User: The target is a co-chaperone DjlA N-terminal domain-containing protein from unclassified Synechococcaceae, possibly a single domain of it.

Target: MITYEELTSEQRHLYLQALVAVARADGAIDEAETAFLADIAVGCGVDEATLAGLLKGEAIDPSQFPPLRGEVGALILRDAAAMAVINNDFTEGEEALIKAMGSALGFAADEVEEFLNWGFMGMQWQKMAVRLIEQYA

Starting nanobody, numbered sequentially: QVQLVESGGGLVQAEGSLRLSCLVSGDFFDLYQMGWYRQAPGKQREFVARININDKLRYADSVRGRFTISKDNSKKTLYLQMGSLQPEDTAVYYCRLWSGGSYWGQGTQVTVSS

Computed backbone of the complex, before any changes:
């Protein structure tokens, strides 16, 4: 699996721009989204000032993403899906944004759907774990 | 395999009320994000209401205050209570479920007469 060390500086910047765009799709960024972005920025070697600039700047137009079909594009879509579902509320704005992003990156609609389905399964898996315990309360 | 069965559509006078139901098959009903969409003739399908996995509710601006989404986990049923109906609410209403795929019901017609 591709790692942050294998991304170019341009690819790391684009990756972070994609996640910020998803986090901002509904306007305000919540604490869960902020924490996720902070963890990703550390992994990418991006400092807090650079991240703060992305959060305040103009969001990237998803149609401007370059064709990156492959591990880099897949990493972007996977973590975009994770961002979209992290607050347990997948919105129409986030759905439209990720679908447009995936198309620009060179993925078919059913391929993008796989990343979104993975995100939902992750949320459901965690909630099932809570439910398994609570049935014995 | 998830199946969605909608009911409760029909003809109603303006200012009237209807309740739509969506029966969901499956063992993990309380783990789904679910919602209602509608499509008027000649228009794109549009969002109406959503209940997320933590039971947070969201509504389109056009229905806020008039429509109420709810669910009954014991009956595995999603509801849309529609009040103060207007002719502009005339559409085919669809139940949607987000799971290991995006699932849609067959739709139920709601017609609001003047």
């Amino acid at each position: 699996m591709i790692t942050y060390e294998e991304l170019t500086s341009e690819q790391r910047h684009l990756y972070l721009q994609a996640l910020v765009a998803v986090a901002r799709a509904d306007g305000a960024i919540d604490e869960a989204e902020t924490a996720f972005l902070a963890d990703i920025a550390v992994g990418c070697g991006v400092d807090e000032a650079t991240l703060a600039g992305l959060l305040k700047g103009e969001a990237i137009d998803p149609s401007q993403f370059p064709p990156l079909r492959g591990e880099v594009g897949a990493l972007i879509l996977r973590d975009a899906a994770a961002m979209a579902v992290i607050n347990n509320d997948f919105t129409e704005g986030e759905e439209a944004l990720i679908k447009a992003m995936g198309s620009a990156l060179g993925f078919a609609a059913d391929e993008v759907e796989e990343f979104l389905n993975w995100g939902f399964m992750g949320m459901q898996w965690q909630k099932m774990a809570v439910r398994l315990i609570e049935q014995y309360a | 395999q998830v199946q969605l069965v909608e009911s409760g559509g029909g003809l109603v006078q303006a200012e009237g009320s209807l309740r739509l139901s969506c029966l969901v098959s499956g063992d993990f009903f309380d783990l789904y994000q679910m919602g209602w969409y509608r499509q008027a003739p000649g228009k794109q399908r549009e969002f109406v209401a959503r209940i997320n996995i933590n039971d947070k509710l969201r509504y389109a601006d056009s229905v806020r205050g008039r429509f109420t989404i709810s669910k009954d986990n014991s009956k595995k049923t999603l509801y849309l209570q529609m009040g103060s109906l207007q002719p502009e609410d005339t559409a085919v209403y669809y139940c949607r479920l987000w799971s290991g795929g995006s699932y849609w019901g067959q739709g139920t017609q709601v017609t609001v007469s003047s």

All structures and binding outcomes here are computer predictions, not experimental measurements.

What does p.Gln33Met do in the nanobody's CDR1?

Model: It is predicted to weaken binding. Neither version settles reliably on the target, so contacts cannot explain why. The starting design remains the current lead.

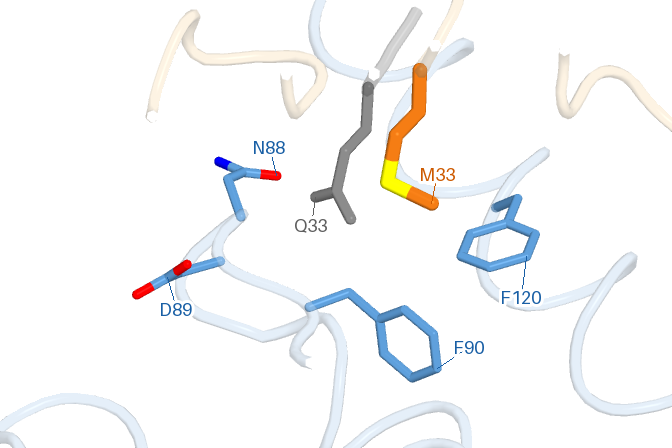
Swap p.Gln33Met near target Asp89 and Phe90, with old side chains gray, new ones orange and target residues blue. These views use one predicted model apiece and draw its polar contacts as dashes; the discussion ignores those that don't recur across predictions.

User: And p.Ile53Pro, in CDR2?

Model: Predicted binding is essentially unchanged. The design finds a placement, but proline only grazes target Asn88 and Lys127, and is not kept.

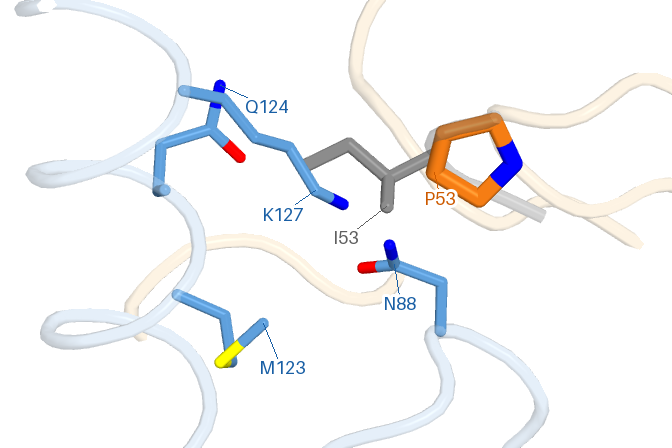
Swap p.Ile53Pro with target Asn88 and Lys127.

User: What about p.Asn52Asp/p.Asn54Gln, also in CDR2?

Model: The pair is predicted to weaken binding. It adds a negative charge and lengthens an amide, but without a dependable placement the cause is unclear.

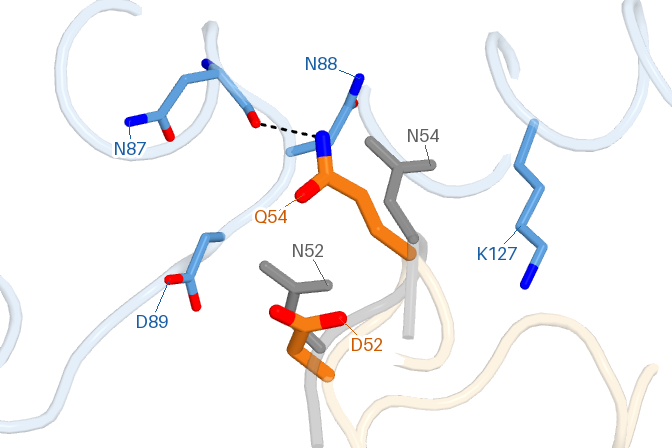
Swaps p.Asn52Asp/p.Asn54Gln with target Asn88, Asp89 and Lys127.

User: How does p.Ile53Leu/p.Trp98Arg fare?

Model: It is predicted to strengthen binding and becomes the current lead. The previously unsettled nanobody now docks. Leu53 rests against target Asn88, Phe120 and Met123, while its backbone hydrogen-bonds to Asn88 and Lys127. In CDR3, Arg98 lies against target Phe90 and Phe120 and forms a salt bridge with Glu95. Arginine plausibly suits aromatic rings beside an acid, though either swap could drive the gain.

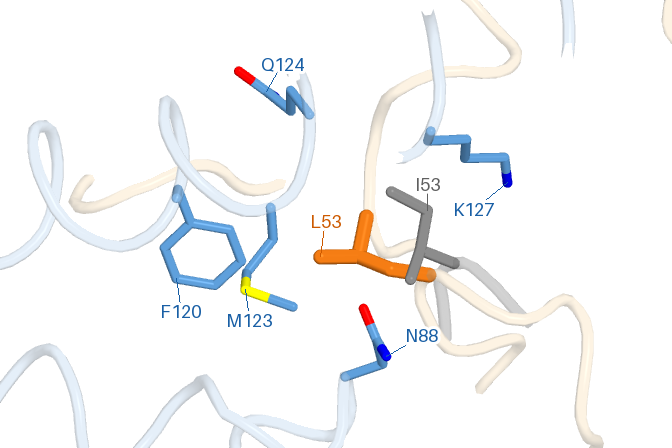
Swap p.Ile53Leu with target Asn88, Phe120, Met123 and Lys127.

User: What happens with p.Leu31Ile/p.Leu53Gly?

Model: Together they are predicted to weaken binding, and the docking becomes unreliable. In the current lead, CDR1's Leu31 contacts target Gln124, Lys127 and Met128. Branching nearer the backbone there, or stripping away Leu53's side chain, could be responsible.

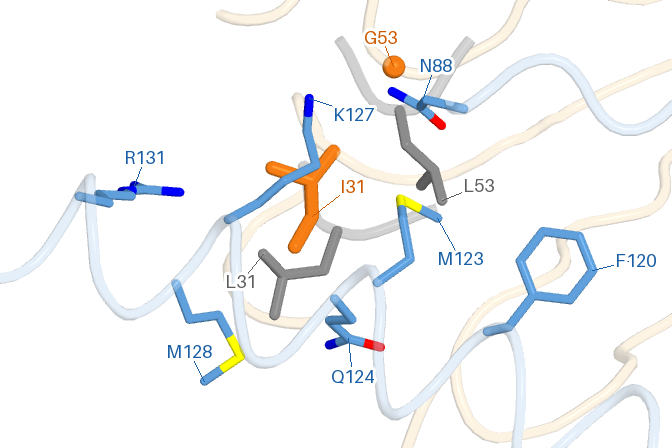
Swaps p.Leu31Ile/p.Leu53Gly with target Met123, Lys127 and Met128.

User: And p.Asn52Gln?

Model: This swap is predicted to weaken binding. Asn52 sits against target Asn88 and Asp89, whereas the glutamine design has no convincing placement. There may be too little room for a longer amide.

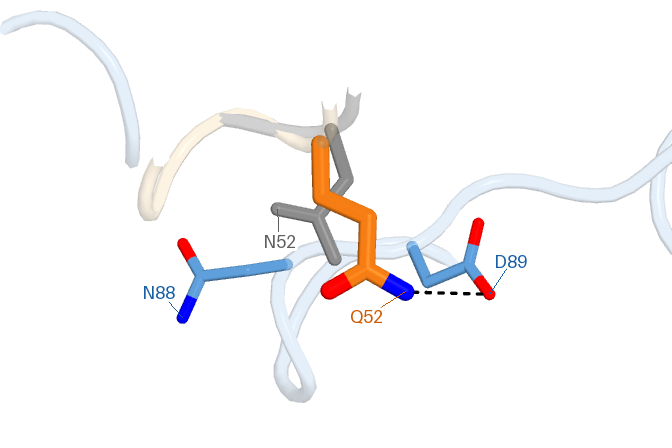
Swap p.Asn52Gln with target Asn88 and Asp89.

User: What of p.Arg58Tyr/p.Gly101Lys?

Model: Predicted binding stays about the same, and the current lead stands. In CDR2, Tyr58 replaces a salt bridge to target Asp89 with simple packing, while nanobody Asn52 gains a hydrogen bond to that acid. CDR3's Lys101 retains glycine's backbone bond to target Asn117, but nanobody Arg98 leaves Phe120. These changes may offset one another.

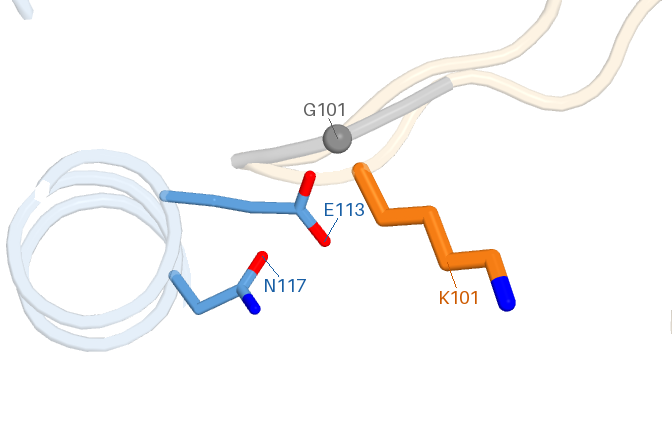
Swap p.Gly101Lys with target Glu113 and Asn117.

User: What does p.Leu31Ala do?

Model: It is predicted to strengthen binding and is carried forward. Alanine gives up leucine's packing on target Lys127 and Met128 and only brushes Gln124. Nanobody Asp30 and Leu53 also lose contacts. However, neighboring Tyr32 now nestles against target Val85 and Asn88, hydrogen-bonding to Val85's backbone. The smaller residue may let that tyrosine seat better.

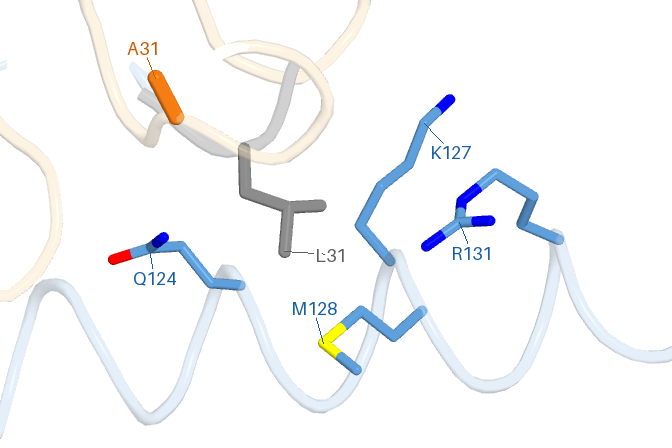
Swap p.Leu31Ala with target Gln124, Lys127 and Met128.

User: And p.Leu53Glu?

Model: Glutamate is predicted to weaken binding. Leucine touches target Asn88, Met123, Gln124 and Lys127, but glutamate keeps only Asn88 and forms no salt bridge with the lysine. Nanobody Gln33 and Ser99 also lose their holds on target Phe90 and Gln124, respectively. This spot seems to prefer hydrophobic packing.

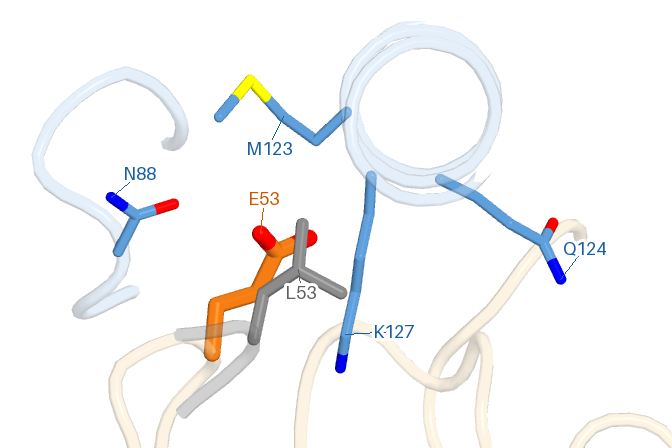
Swap p.Leu53Glu with target Asn88, Met123, Gln124 and Lys127.

User: How about p.Ala31Leu/p.Gly101Glu?

Model: The combination is predicted to weaken binding. Leu31 regains its earlier contacts, while nanobody Tyr32 loses target Val85 and Asn88. Glu101 makes a backbone bond to target Asn117 but puts negative charge beside Glu113. Both the tyrosine's loss and repulsion could contribute.

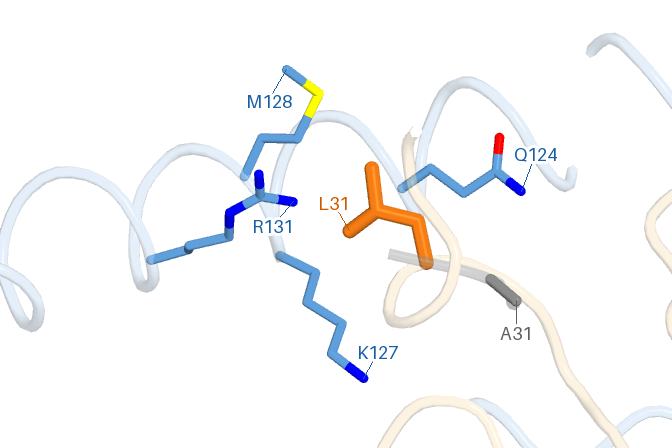
Swap p.Ala31Leu with target Gln124, Lys127 and Met128.

User: What comes of p.Arg98Gln?

Model: It is predicted to weaken binding. Glutamine still touches target Phe90, but loses Phe120 and reduces the Glu95 salt bridge to a hydrogen bond. Nanobody Tyr32 also leaves target Val85 and Asn88, although Leu53 and Gly100 gain contacts. Arginine's reach and charge both appear useful.

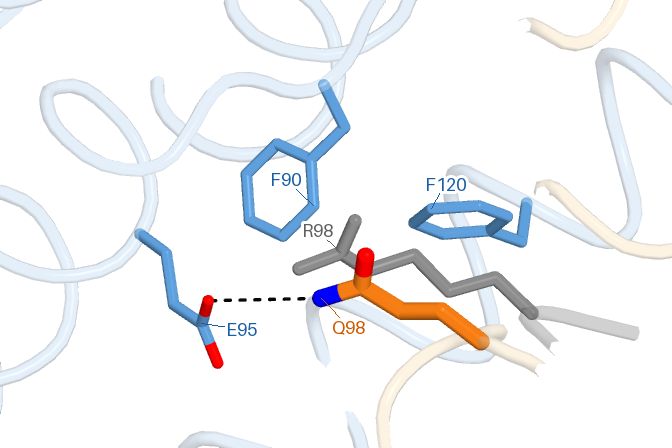
Swap p.Arg98Gln with target Phe90, Glu95 and Phe120.

User: And p.Asn54Trp?

Model: Tryptophan is predicted to strengthen binding, giving a new current lead. Asparagine hardly reaches target Asn88 and Lys127, whereas the broad ring lies against both and extends to Val130. That added surface probably outweighs nanobody Asn52 losing target Asp89 and Leu53 losing Asn88.

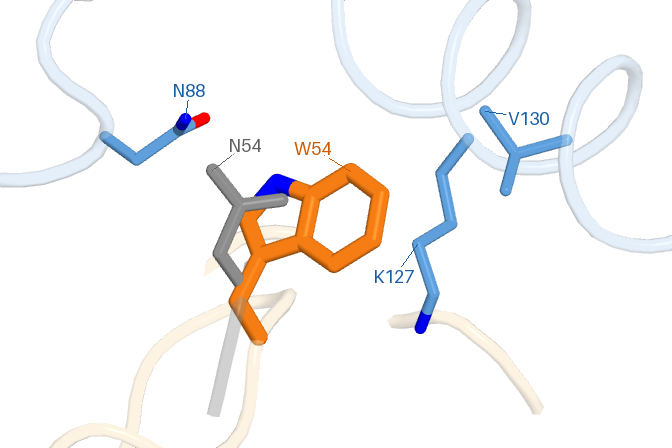
Swap p.Asn54Trp with target Asn88, Lys127 and Val130.

User: What about p.Asp30Trp/p.Arg98Leu?

Model: This design is predicted to weaken binding severely. In CDR1, Trp30 packs against target Lys127, Met128 and Arg131, but forfeits aspartate's salt bridges to Lys127 and Arg131. Leu98 keeps both target phenylalanines but cannot pair with Glu95. Nanobody Tyr32 loses its Val85 and Asn88 contacts too. Despite new contacts elsewhere, removing charge pairs likely hurts, though each swap's share is unknown.

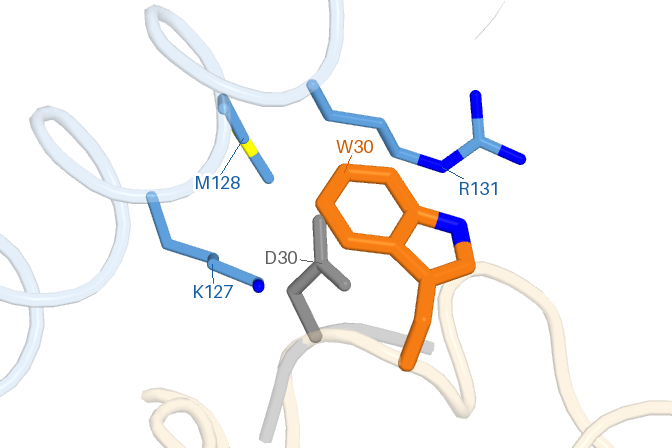
Swap p.Asp30Trp with target Lys127, Met128 and Arg131.

User: And p.Leu53Lys/p.Ser102Tyr?

Model: These swaps are predicted to weaken binding sharply, leaving no reliable docking. Leu53 lies against target Met123, Gln124 and Lys127, where another lysine might be repelled. CDR3's Ser102 only skims target Glu113 and Asn117, but tyrosine's bulk could also interfere.

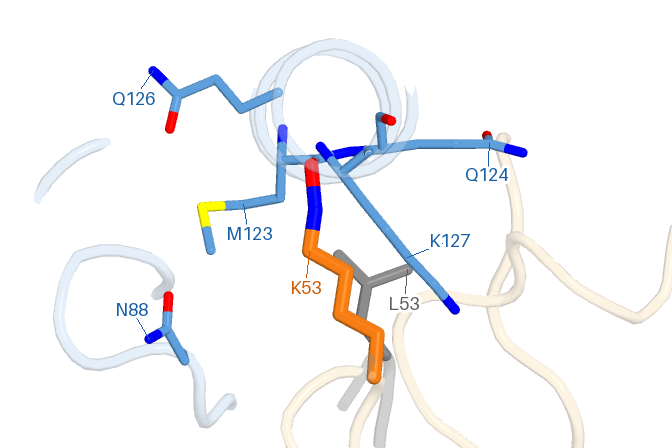
Swap p.Leu53Lys with target Met123, Gln124 and Lys127.

User: What does p.Arg58Lys/p.Arg96Asn do?

Model: It is predicted to strengthen binding and becomes the current lead. Lys58 preserves the salt bridge to target Asp89. In CDR3, Arg96 pairs with target Glu95 but also sits near positively charged Lys99; Asn96 makes no lasting contact. Nanobody Leu53 loses its packing on target Gln124. Relieved repulsion may explain the gain, but neither swap appears alone.

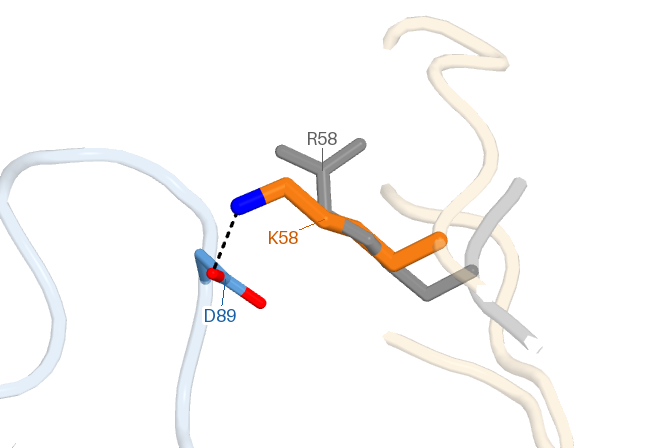
Swap p.Arg58Lys with target Asp89.

User: And p.Ala31Leu/p.Ser99Gly?

Model: The pair is predicted to weaken binding. Leu31 gains packing on target Lys127, Met128 and Arg131, while glycine removes CDR3 Ser99's hydrogen bond to Gln124. The nanobody shifts, gaining some CDR2 contacts, but its Asp30 loses bonds to target Gln124 and Lys127, and its Tyr32 loses the bond to Val85. Those polar losses probably outweigh the gains.

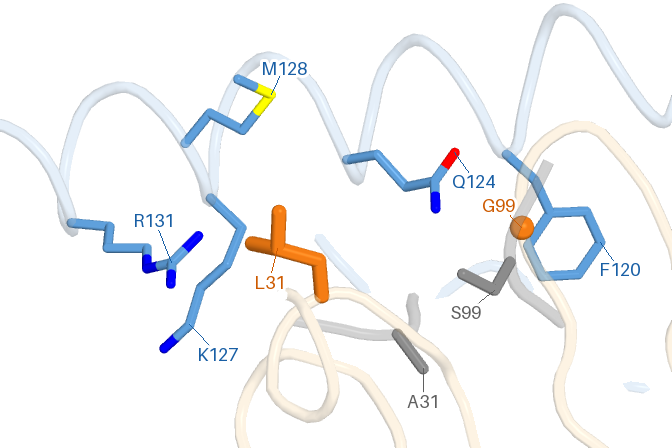
Swaps p.Ala31Leu/p.Ser99Gly with target Gln124, Lys127, Met128 and Arg131.

User: Which design is best overall?

Model: The one carrying p.Leu31Ala/p.Ile53Leu/p.Asn54Trp/p.Arg58Lys/p.Arg96Asn/p.Trp98Arg. It is predicted to strengthen binding greatly over the start, with moderate confidence in the modelled interface.

Its sequence: QVQLVESGGGLVQAEGSLRLSCLVSGDFFDAYQMGWYRQAPGKQREFVARINLWDKLKYADSVRGRFTISKDNSKKTLYLQMGSLQPEDTAVYYCNLRSGGSYWGQGTQVTVSS

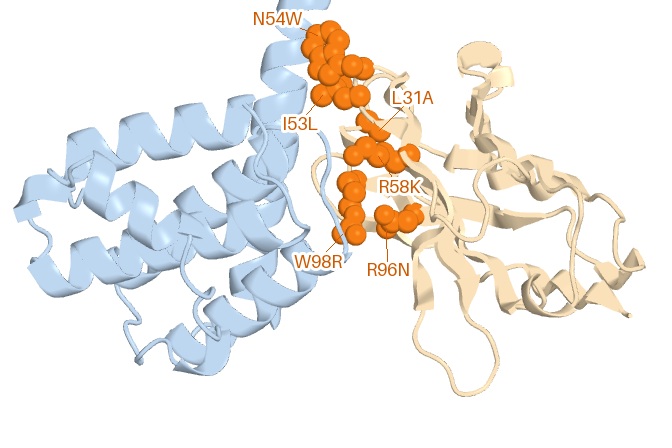
The whole final complex, with the target pale blue, the nanobody pale orange and changed side chains as orange spheres.

User: What does this target want from a binder?

Model: The predictions favor matched charges around a hydrophobic patch. Nanobody Arg98 spans target Phe90, Phe120 and Glu95, while Asp30 pairs with Lys127 and Arg131. Nanobody Arg50 and Lys58 meet target Asp89, and Arg50 joins framework Tyr37 and Phe47 at Glu92.

They also favor leucine at nanobody position 53, against target Met123 and Lys127, and a large aromatic at 54, reaching Val130. A small residue at 31 seems to help Tyr32 seat against target Val85. Short polar side chains fit the remaining contacts: nanobody Gln33 bonds to the backbone of target Phe90, Asn52 to that of Asn88, and Ser99 to Gln124.

The predictions disfavor glutamate at nanobody position 53, methionine at 33, and glutamine at 52 or 98. More tentatively, from combined swaps, they argue against trading the charges at 30 and 98 for hydrophobic bulk, or placing like charges beside target Lys99, Glu113 or Lys127.